# Mutating a minibinder against a RelE/ParE family toxin

The target was a type II toxin-antitoxin system RelE/ParE family toxin from Endozoicomonas.

Target sequence: MGSVMSANYTVRQKAQEDVASIWLYTAGQWGEEQADRYLKKIRDKFEWLADNPRAGQRRKDIDPDIYGTPVGIHLILYDVIDEQPDIIAVIHQSSDVKNWLKAR

Starting binder sequence: MKSKEEELIELIAQAYVELKDIIGFSEKETDKVLEKVLKQKAKEMGYDGDKDEVLKKAKELYKEWQQ

In silico complex, binder last:
């Protein structure tokens, strides 16, 4: 098994922190087994994006080069660098994206 | 009944499994992420002890689990 950095996508520090926070929150609310399954769902979506980098929704309201795609109750924000997705953040879908941009 | 320190050590050790072994982040990425997230979790739990020591012990526990 390779690292996340050895796959056909990259994950920025902010997105790595988001993933860790999601696991901790989910484990506290519904137990570790459900948190593990949810985290694997997120990883599977990252791998799917590596095969389909431009399949997400263009988010020109954020930046001309940013895409969004849902996973569970979260939204993956990414751009495409050298034909590979670069995962910028994983934010809760109920989060106001404009507030996220201000807090960047 | 576990202390806040013991609870944090075990939780962070479990998070090492998830980030490093399941998701596949490198050890350095995992260390950096968990150092930051531990600070937030400790504040949430009201833990005011030595977080660097908690992280060190969590890594030791994680390594023991690998054996």
């Amino acid at each position: 098994m390779g690292s996340v950095m050895s796959a056909n996508y990259t994950v920025r520090q902010k997105a790595q922190e988001d993933v860790a926070s999601i696991w901790l929150y989910t484990a506290g609310q519904w137990g570790e087994e459900q948190a593990d399954r949810y985290l694997k769902k997120i990883r599977d979506k990252f791998e799917w994006l590596a095969d389909n980098p431009r399949a997400g929704q263009r988010r020109k309201d954020i930046d001309p080069d940013i895409y969004g795609t849902p996973v569970g109750i979260h939204l993956i924000l990414y751009d495409v660098i050298d034909e590979q997705p670069d995962i910028i953040a994983v934010i809760h879908q109920s989060s106001d994206v404009k507030n996220w941009l201000k807090a960047r | 009944m576990k202390s806040k320190e013991e609870e944090l050590i075990e939780l962070i050790a479990q998070a090492y499994v998830e980030l490093k072994d399941i998701i596949g982040f490198s050890e350095k990425e995992t260390d950096k992420v968990l150092e930051k997230v531990l600070k937030q979790k400790a504040k949430e739990m009201g833990y005011d002890g030595d977080k660097d020591e908690v992280l060190k012990k969590a890594k030791e526990l994680y390594k023991e689990w690998q054996q």

All structures and binding effects described here were computed, and would need confirming by experiment.

## The first helix and the target's Trp23 region

The first candidate combined E18R and K57E, and on this prediction the pair would make binding much stronger. In the binder's first helix, Glu18 had rested against the target's Trp23, with its carboxylate near the like charge of Asp36. Arg18 kept the tryptophan contact, reached the target's Leu39 and formed salt bridges with Glu32 and Asp36. Binder position 57, in the third helix, had no stable contact either way. Turning repulsion into attraction was the likely explanation, though this candidate could not separate the mutations. Both were carried into the baseline, the best design so far.

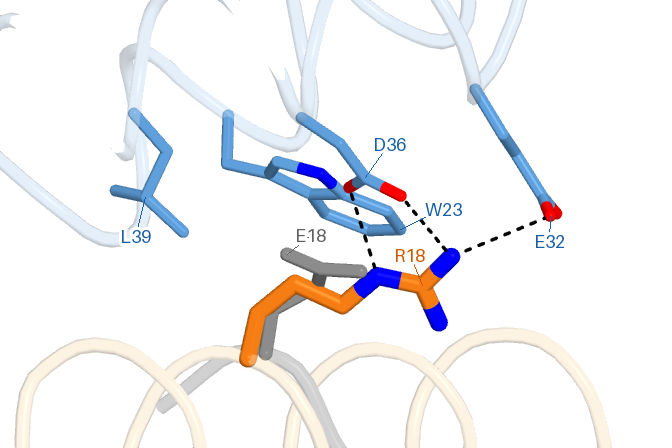
E18R beside target Trp23, Glu32, Asp36 and Leu39, with the old side chain in gray, the new one in orange and target residues in blue. Each close-up shows one of several predicted models, with close polar atoms joined by dashes; the text counts only contacts that most of the models share.

The predicted effect of L11F, earlier in the same helix, was severely detrimental. Leu11 had touched the target's Leu24, whereas phenylalanine met both Leu24 and Trp23, and the binder's Gln40 also came against Leu24. These added contacts did not explain the loss, although a rigid ring may have fitted less comfortably than leucine. Leu11 stayed.

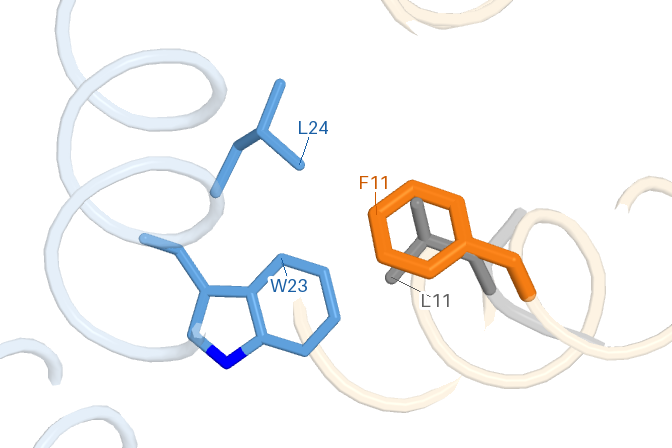
L11F with the target's Trp23 and Leu24.

Were R18D and K20R adopted together, the target would be expected to be held far more weakly. Asp18 made a hydrogen bond to the target's Trp23 and still touched Leu39, but it gave up the salt bridges to Glu32 and Asp36 and put negative charge beside the latter. Binder position 20 made no lasting contact as lysine or arginine, so the charge reversal was the likelier cause. Neither mutation was kept.

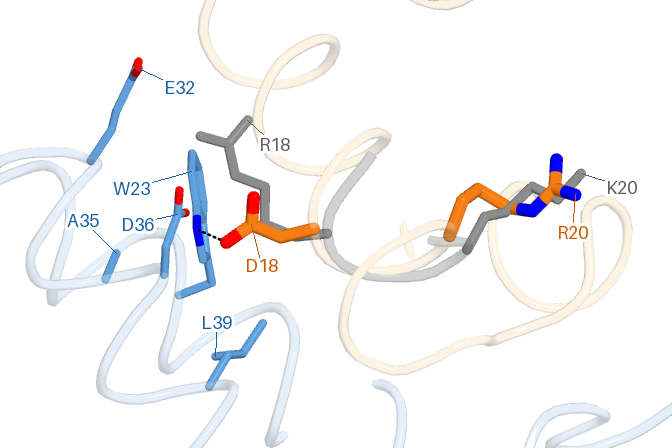
The R18D and K20R candidate, with target Trp23, Glu32, Ala35, Asp36 and Leu39.

## The second helix and the target's Gln16 and Glu17

For V33A, in the binder's second helix, the computed binding call was a gain. Alanine lay against the target's Gln16 and Glu17 just as valine had, and the binder's loop residue Phe25 picked up a contact with target Val4. With the partners at position 33 unchanged, the reason had to be inferred: a smaller side chain may have let the helix settle more easily against the target, and alanine generally suits a helix better than β-branched valine. V33A joined the baseline.

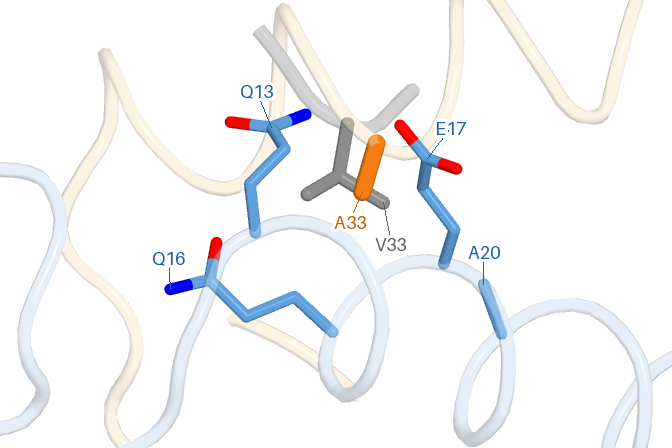
V33A among the target's Gln13, Gln16, Glu17 and Ala20.

As modelled, K28E would leave binding about the same. This second-helix position had no persistent contact with the target in either form, which probably explained its indifference to charge. The contact between binder Phe25 and target Val4 disappeared at no evident cost, suggesting that it had contributed little to the gain from V33A. The baseline kept Lys28.

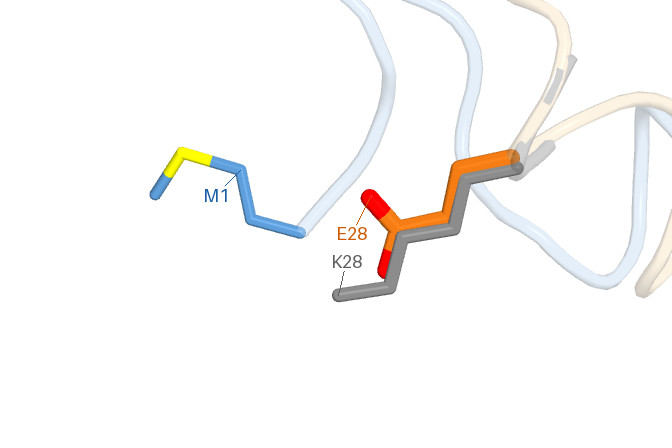
K28E shown with the target's Met1.

The computed effect of A33E on binding was strongly unfavorable. Where Ala33 had sat against the target's Gln16 and Glu17, the glutamate variant could not be placed on the target with any confidence, so there were no new contacts to interpret. A longer, acidic side chain near Glu17 could plausibly have brought both crowding and repulsion. Ala33 was retained.

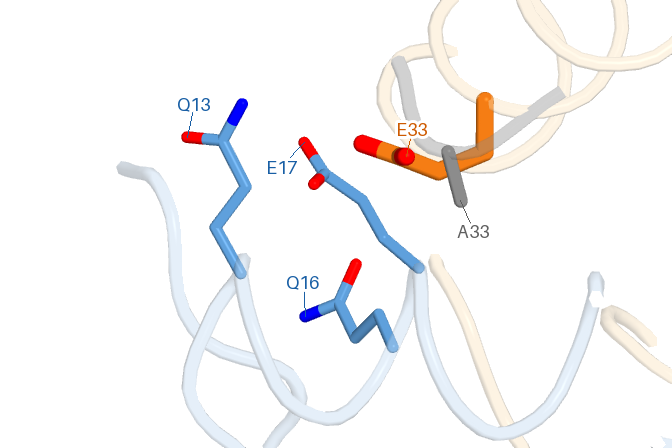
A33E with target residues Gln13, Gln16 and Glu17.

With E35K, the target was predicted to be held about as tightly as before. Although close to position 33 in the binder's sequence, neither Glu35 nor Lys35 engaged the target steadily, so the reversed charge apparently had nothing to act on. The mutation was not carried forward.

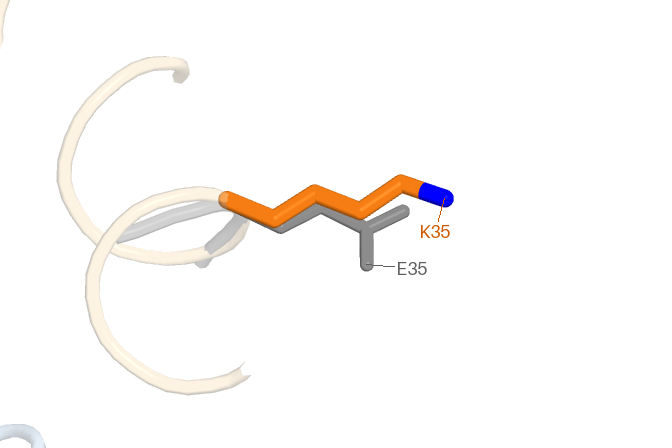
E35K, with no target residue near enough to be drawn.

## The first helix near the target's Glu32 and Asp36

The predicted binding call for R18E was a large loss. Glutamate still lay against the target's Trp23 and Leu39, but the salt bridges to Glu32 and Asp36 gave way to a like-charge approach to Asp36. The binder's Ile22 also lost target Leu39, and its Ile23 lost target Val19. Because this reversion left Glu57 in place, it isolated the value of Arg18, which stayed. Together with the aspartate candidate, it suggested that this acidic patch called for a positive partner.

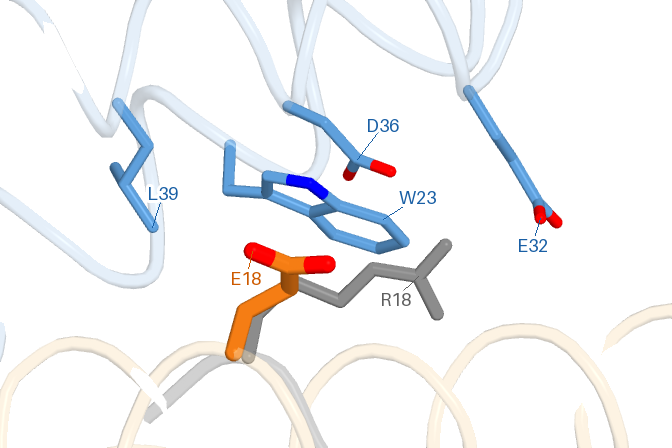
R18E beside the target's Trp23, Glu32, Asp36 and Leu39.

The next candidate paired Q14E with L19F, which by prediction would make binding much weaker. Glu14 kept glutamine's contact with the target's Trp23 but brought a negative charge up to Glu32. Leu19 had touched target Ala20, while Phe19 spread across Val19, Ala20, Trp23 and Leu39. Meanwhile the binder's Ile22 and Ile23 lost their respective contacts with target Leu39 and Val19. Repulsion, a ring displacing its neighbors, or both could have been responsible, and the baseline was unchanged.

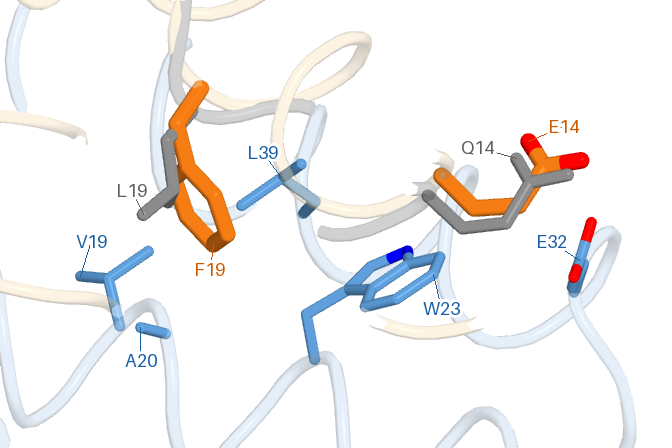
Q14E and L19F with target Val19, Ala20, Trp23, Glu32 and Leu39.

## The target's Ala20 region and the binder's loop

The modelled effect of V37A on binding was favorable. In the second helix, Val37 had contacted the target's Glu17, Ala20 and Leu24, whereas Ala37 sat against Ala20 and Ser21. The first helix gained contacts too, with binder Leu11 meeting target Trp23, Ile12 meeting Leu24, and Gln14 meeting Glu32. In exchange, target Glu17 lost its contact with binder Ala33 and its salt bridge with Lys36. Removing bulk seemed to let the helices reseat against the target, and V37A entered the baseline.

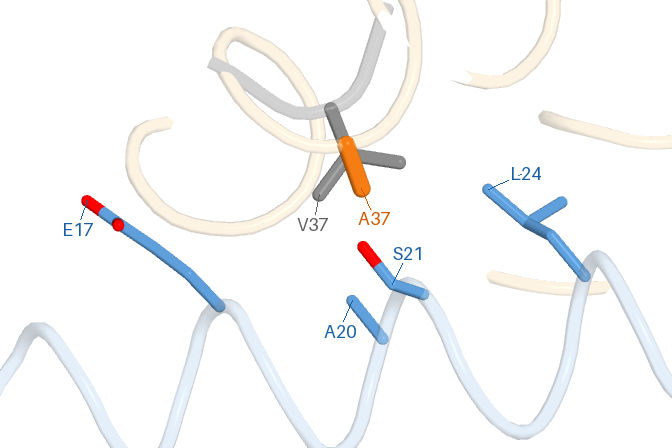
V37A facing the target's Glu17, Ala20, Ser21 and Leu24.

If F25M and E29D were both introduced, the predicted hold on the target would be essentially unchanged. In the loop, Met25 kept phenylalanine's contact with target Gln16 but not with Val19. In the second helix, Asp29 also kept Gln16, while losing glutamate's contacts with target Gly2 and Ser3, including a hydrogen bond to the Ser3 backbone. Other contacts shifted in both directions along the first helix. Either the lost interactions mattered little or the changes offset one another, and neither mutation was taken up.

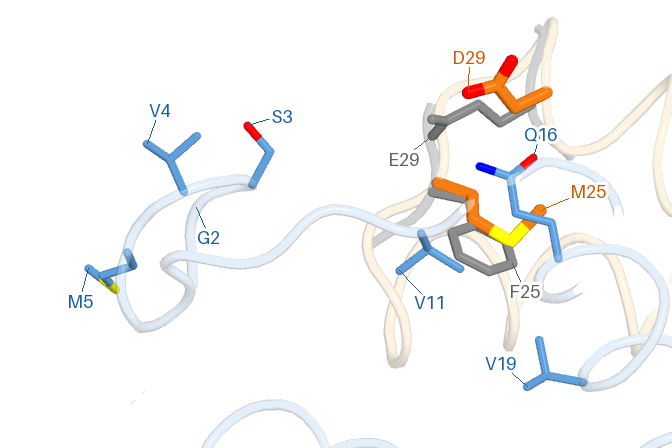
F25M and E29D with target residues including Gly2, Ser3, Val4, Gln16 and Val19.

For L19F combined with G24A, the computed verdict on binding was a loss. Phe19 added the target's Val19 to leucine's contact with Ala20, but binder Ile23 lost Val19 and binder Ala15 lost target Leu24. Loop position 24 only grazed the target's Met5, as either glycine or alanine. Both candidates carrying Phe19 had thus separated Ile23 from Val19, hinting that the ring competed for space, though neither tested it alone. Losing a flexible loop glycine might also have cost something. Leu19 and Gly24 remained.

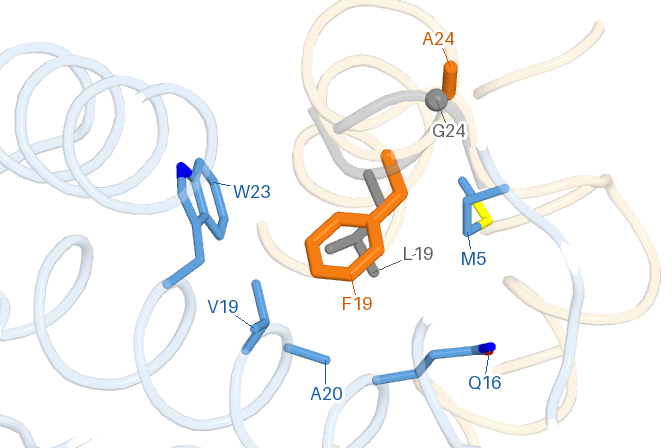
L19F and G24A with the target's Met5, Gln16, Val19, Ala20 and Trp23.

According to the prediction, K36E would make binding no different to speak of. Lysine and glutamate both lay against the target's Glu17 from the second helix, and glutamate added a like charge there. Lys36 had already lost its salt bridge when V37A came in, which may have been why charge mattered so much less here than at binder position 18. The baseline kept the lysine.

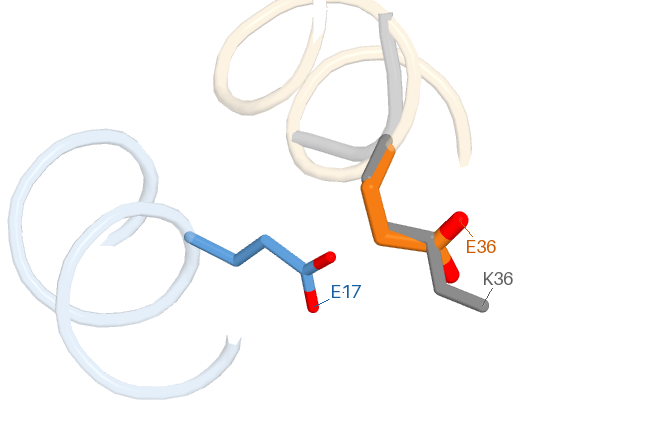
K36E next to the target's Glu17.

## The helical faces along the target's Gln16 to Leu24

The expected effect of A15I, in the first helix, was highly detrimental to binding. Ala15 had fitted against the target's Trp23 and Leu24, and isoleucine kept both while reaching Ala20. However, the first-helix contacts that had arrived with V37A all disappeared: binder Leu11 with target Trp23, Ile12 with Leu24, and Gln14 with Glu32. The branched side chain probably acted as a wedge, holding its neighbors off the surface. Ala15 was kept.

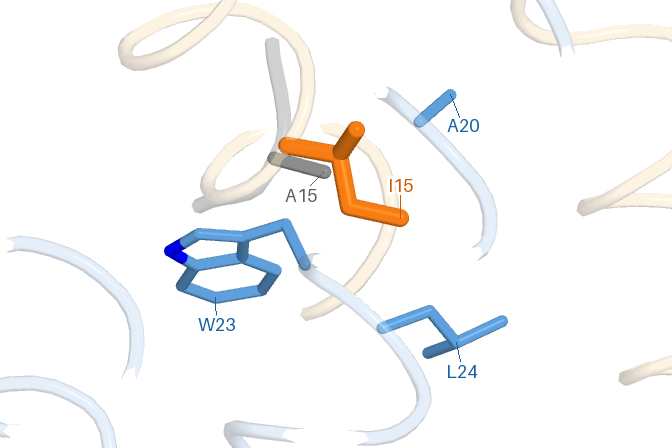
A15I against target Ala20, Trp23 and Leu24.

Were L19A and S26D adopted, the modelled grip on the target would be far weaker. Ala19 lost leucine's contact with target Ala20 and found no steady replacement, while loop position 26 had no regular partner before or after. The binder's Ile22 left target Asp36 and Lys40, and its backbone formed a hydrogen bond with Arg43. A cavity left by the leucine was a reasonable explanation, but an effect of aspartate on the loop could not be excluded. Both mutations were set aside.

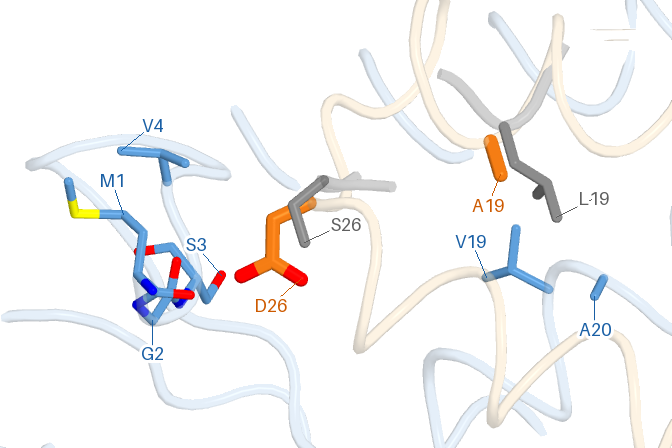
L19A and S26D with the target's Met1 through Val4, Val19 and Ala20.

The predicted call for I12L together with A33I was a large loss of binding. Ile12 had touched the target's Leu24, whereas Leu12 made no stable contact, and Ile33 met target Gln16 just as alanine had. The salt bridge from binder Lys36 to target Glu17 returned, but binder Gln14, Ala15 and Ile22 lost target Trp23, Leu24 and Asp36, respectively. Renewed bulk at position 33 would fit the results for valine and glutamate there, although I12L may have shared the responsibility. The baseline stood.

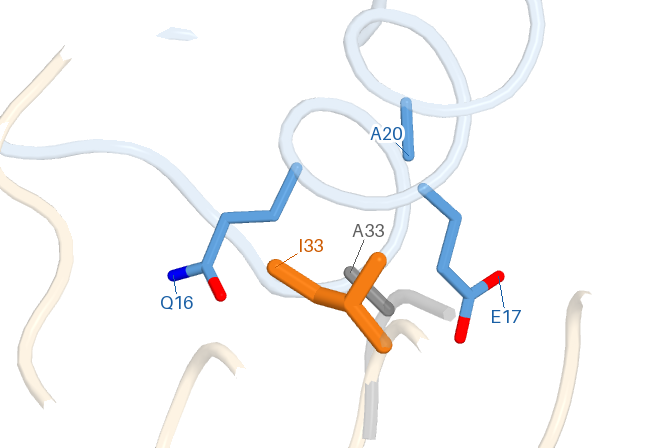
A33I with the target's Gln16, Glu17 and Ala20.

## The interface as a whole

The best design carried E18R, V33A, V37A and K57E. It was predicted to bind far better than the starting design, and its interface was modelled with confidence.

Final binder sequence: MKSKEEELIELIAQAYVRLKDIIGFSEKETDKALEKALKQKAKEMGYDGDKDEVLKEAKELYKEWQQ

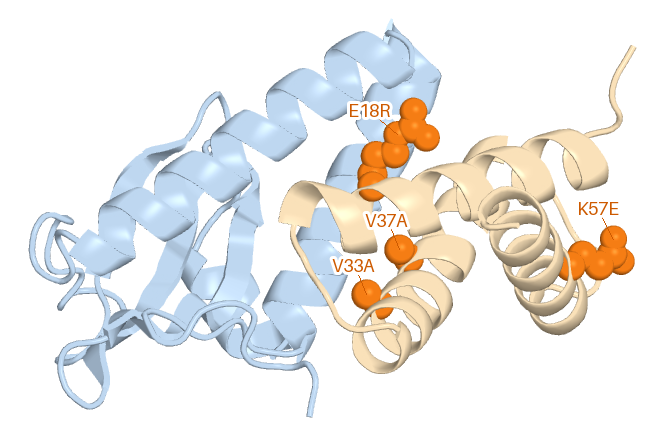
The whole final complex, with the target in pale blue, the binder in pale orange and the side chains changed by E18R, V33A, V37A and K57E as orange spheres.

The predictions favored a long, positive side chain at binder position 18, where arginine lay against the target's Trp23 and Leu39 and paired with Glu32 and Asp36. They also favored alanine where the binder's helices seemed to approach the target closely: position 15 against Trp23 and Leu24, position 33 against Gln16, and position 37 against Ala20 and Ser21.

Around these, the preferred design used aliphatic side chains. The binder's Leu11 and Ile12 covered the target's Leu24, and its Leu19 met Ala20, although positions 12 and 19 were only ever changed alongside other mutations. Binder Ile22 and Ile23 covered the region around target Leu39 but were never varied. Charge reversals at binder positions 28, 35 and 36 made little predicted difference, as did the paired change at 25 and 29.

The predictions argued against an acidic residue at binder position 18, phenylalanine at 11, and extra bulk at 15, 33 or 37. Less directly, they discouraged an acid at 14 and either a ring or a very small side chain at 19. A larger residue that touched more of this target often did so at its neighbors' expense, and the favored binder combined small side chains at the close approaches with a positive charge at the acidic patch.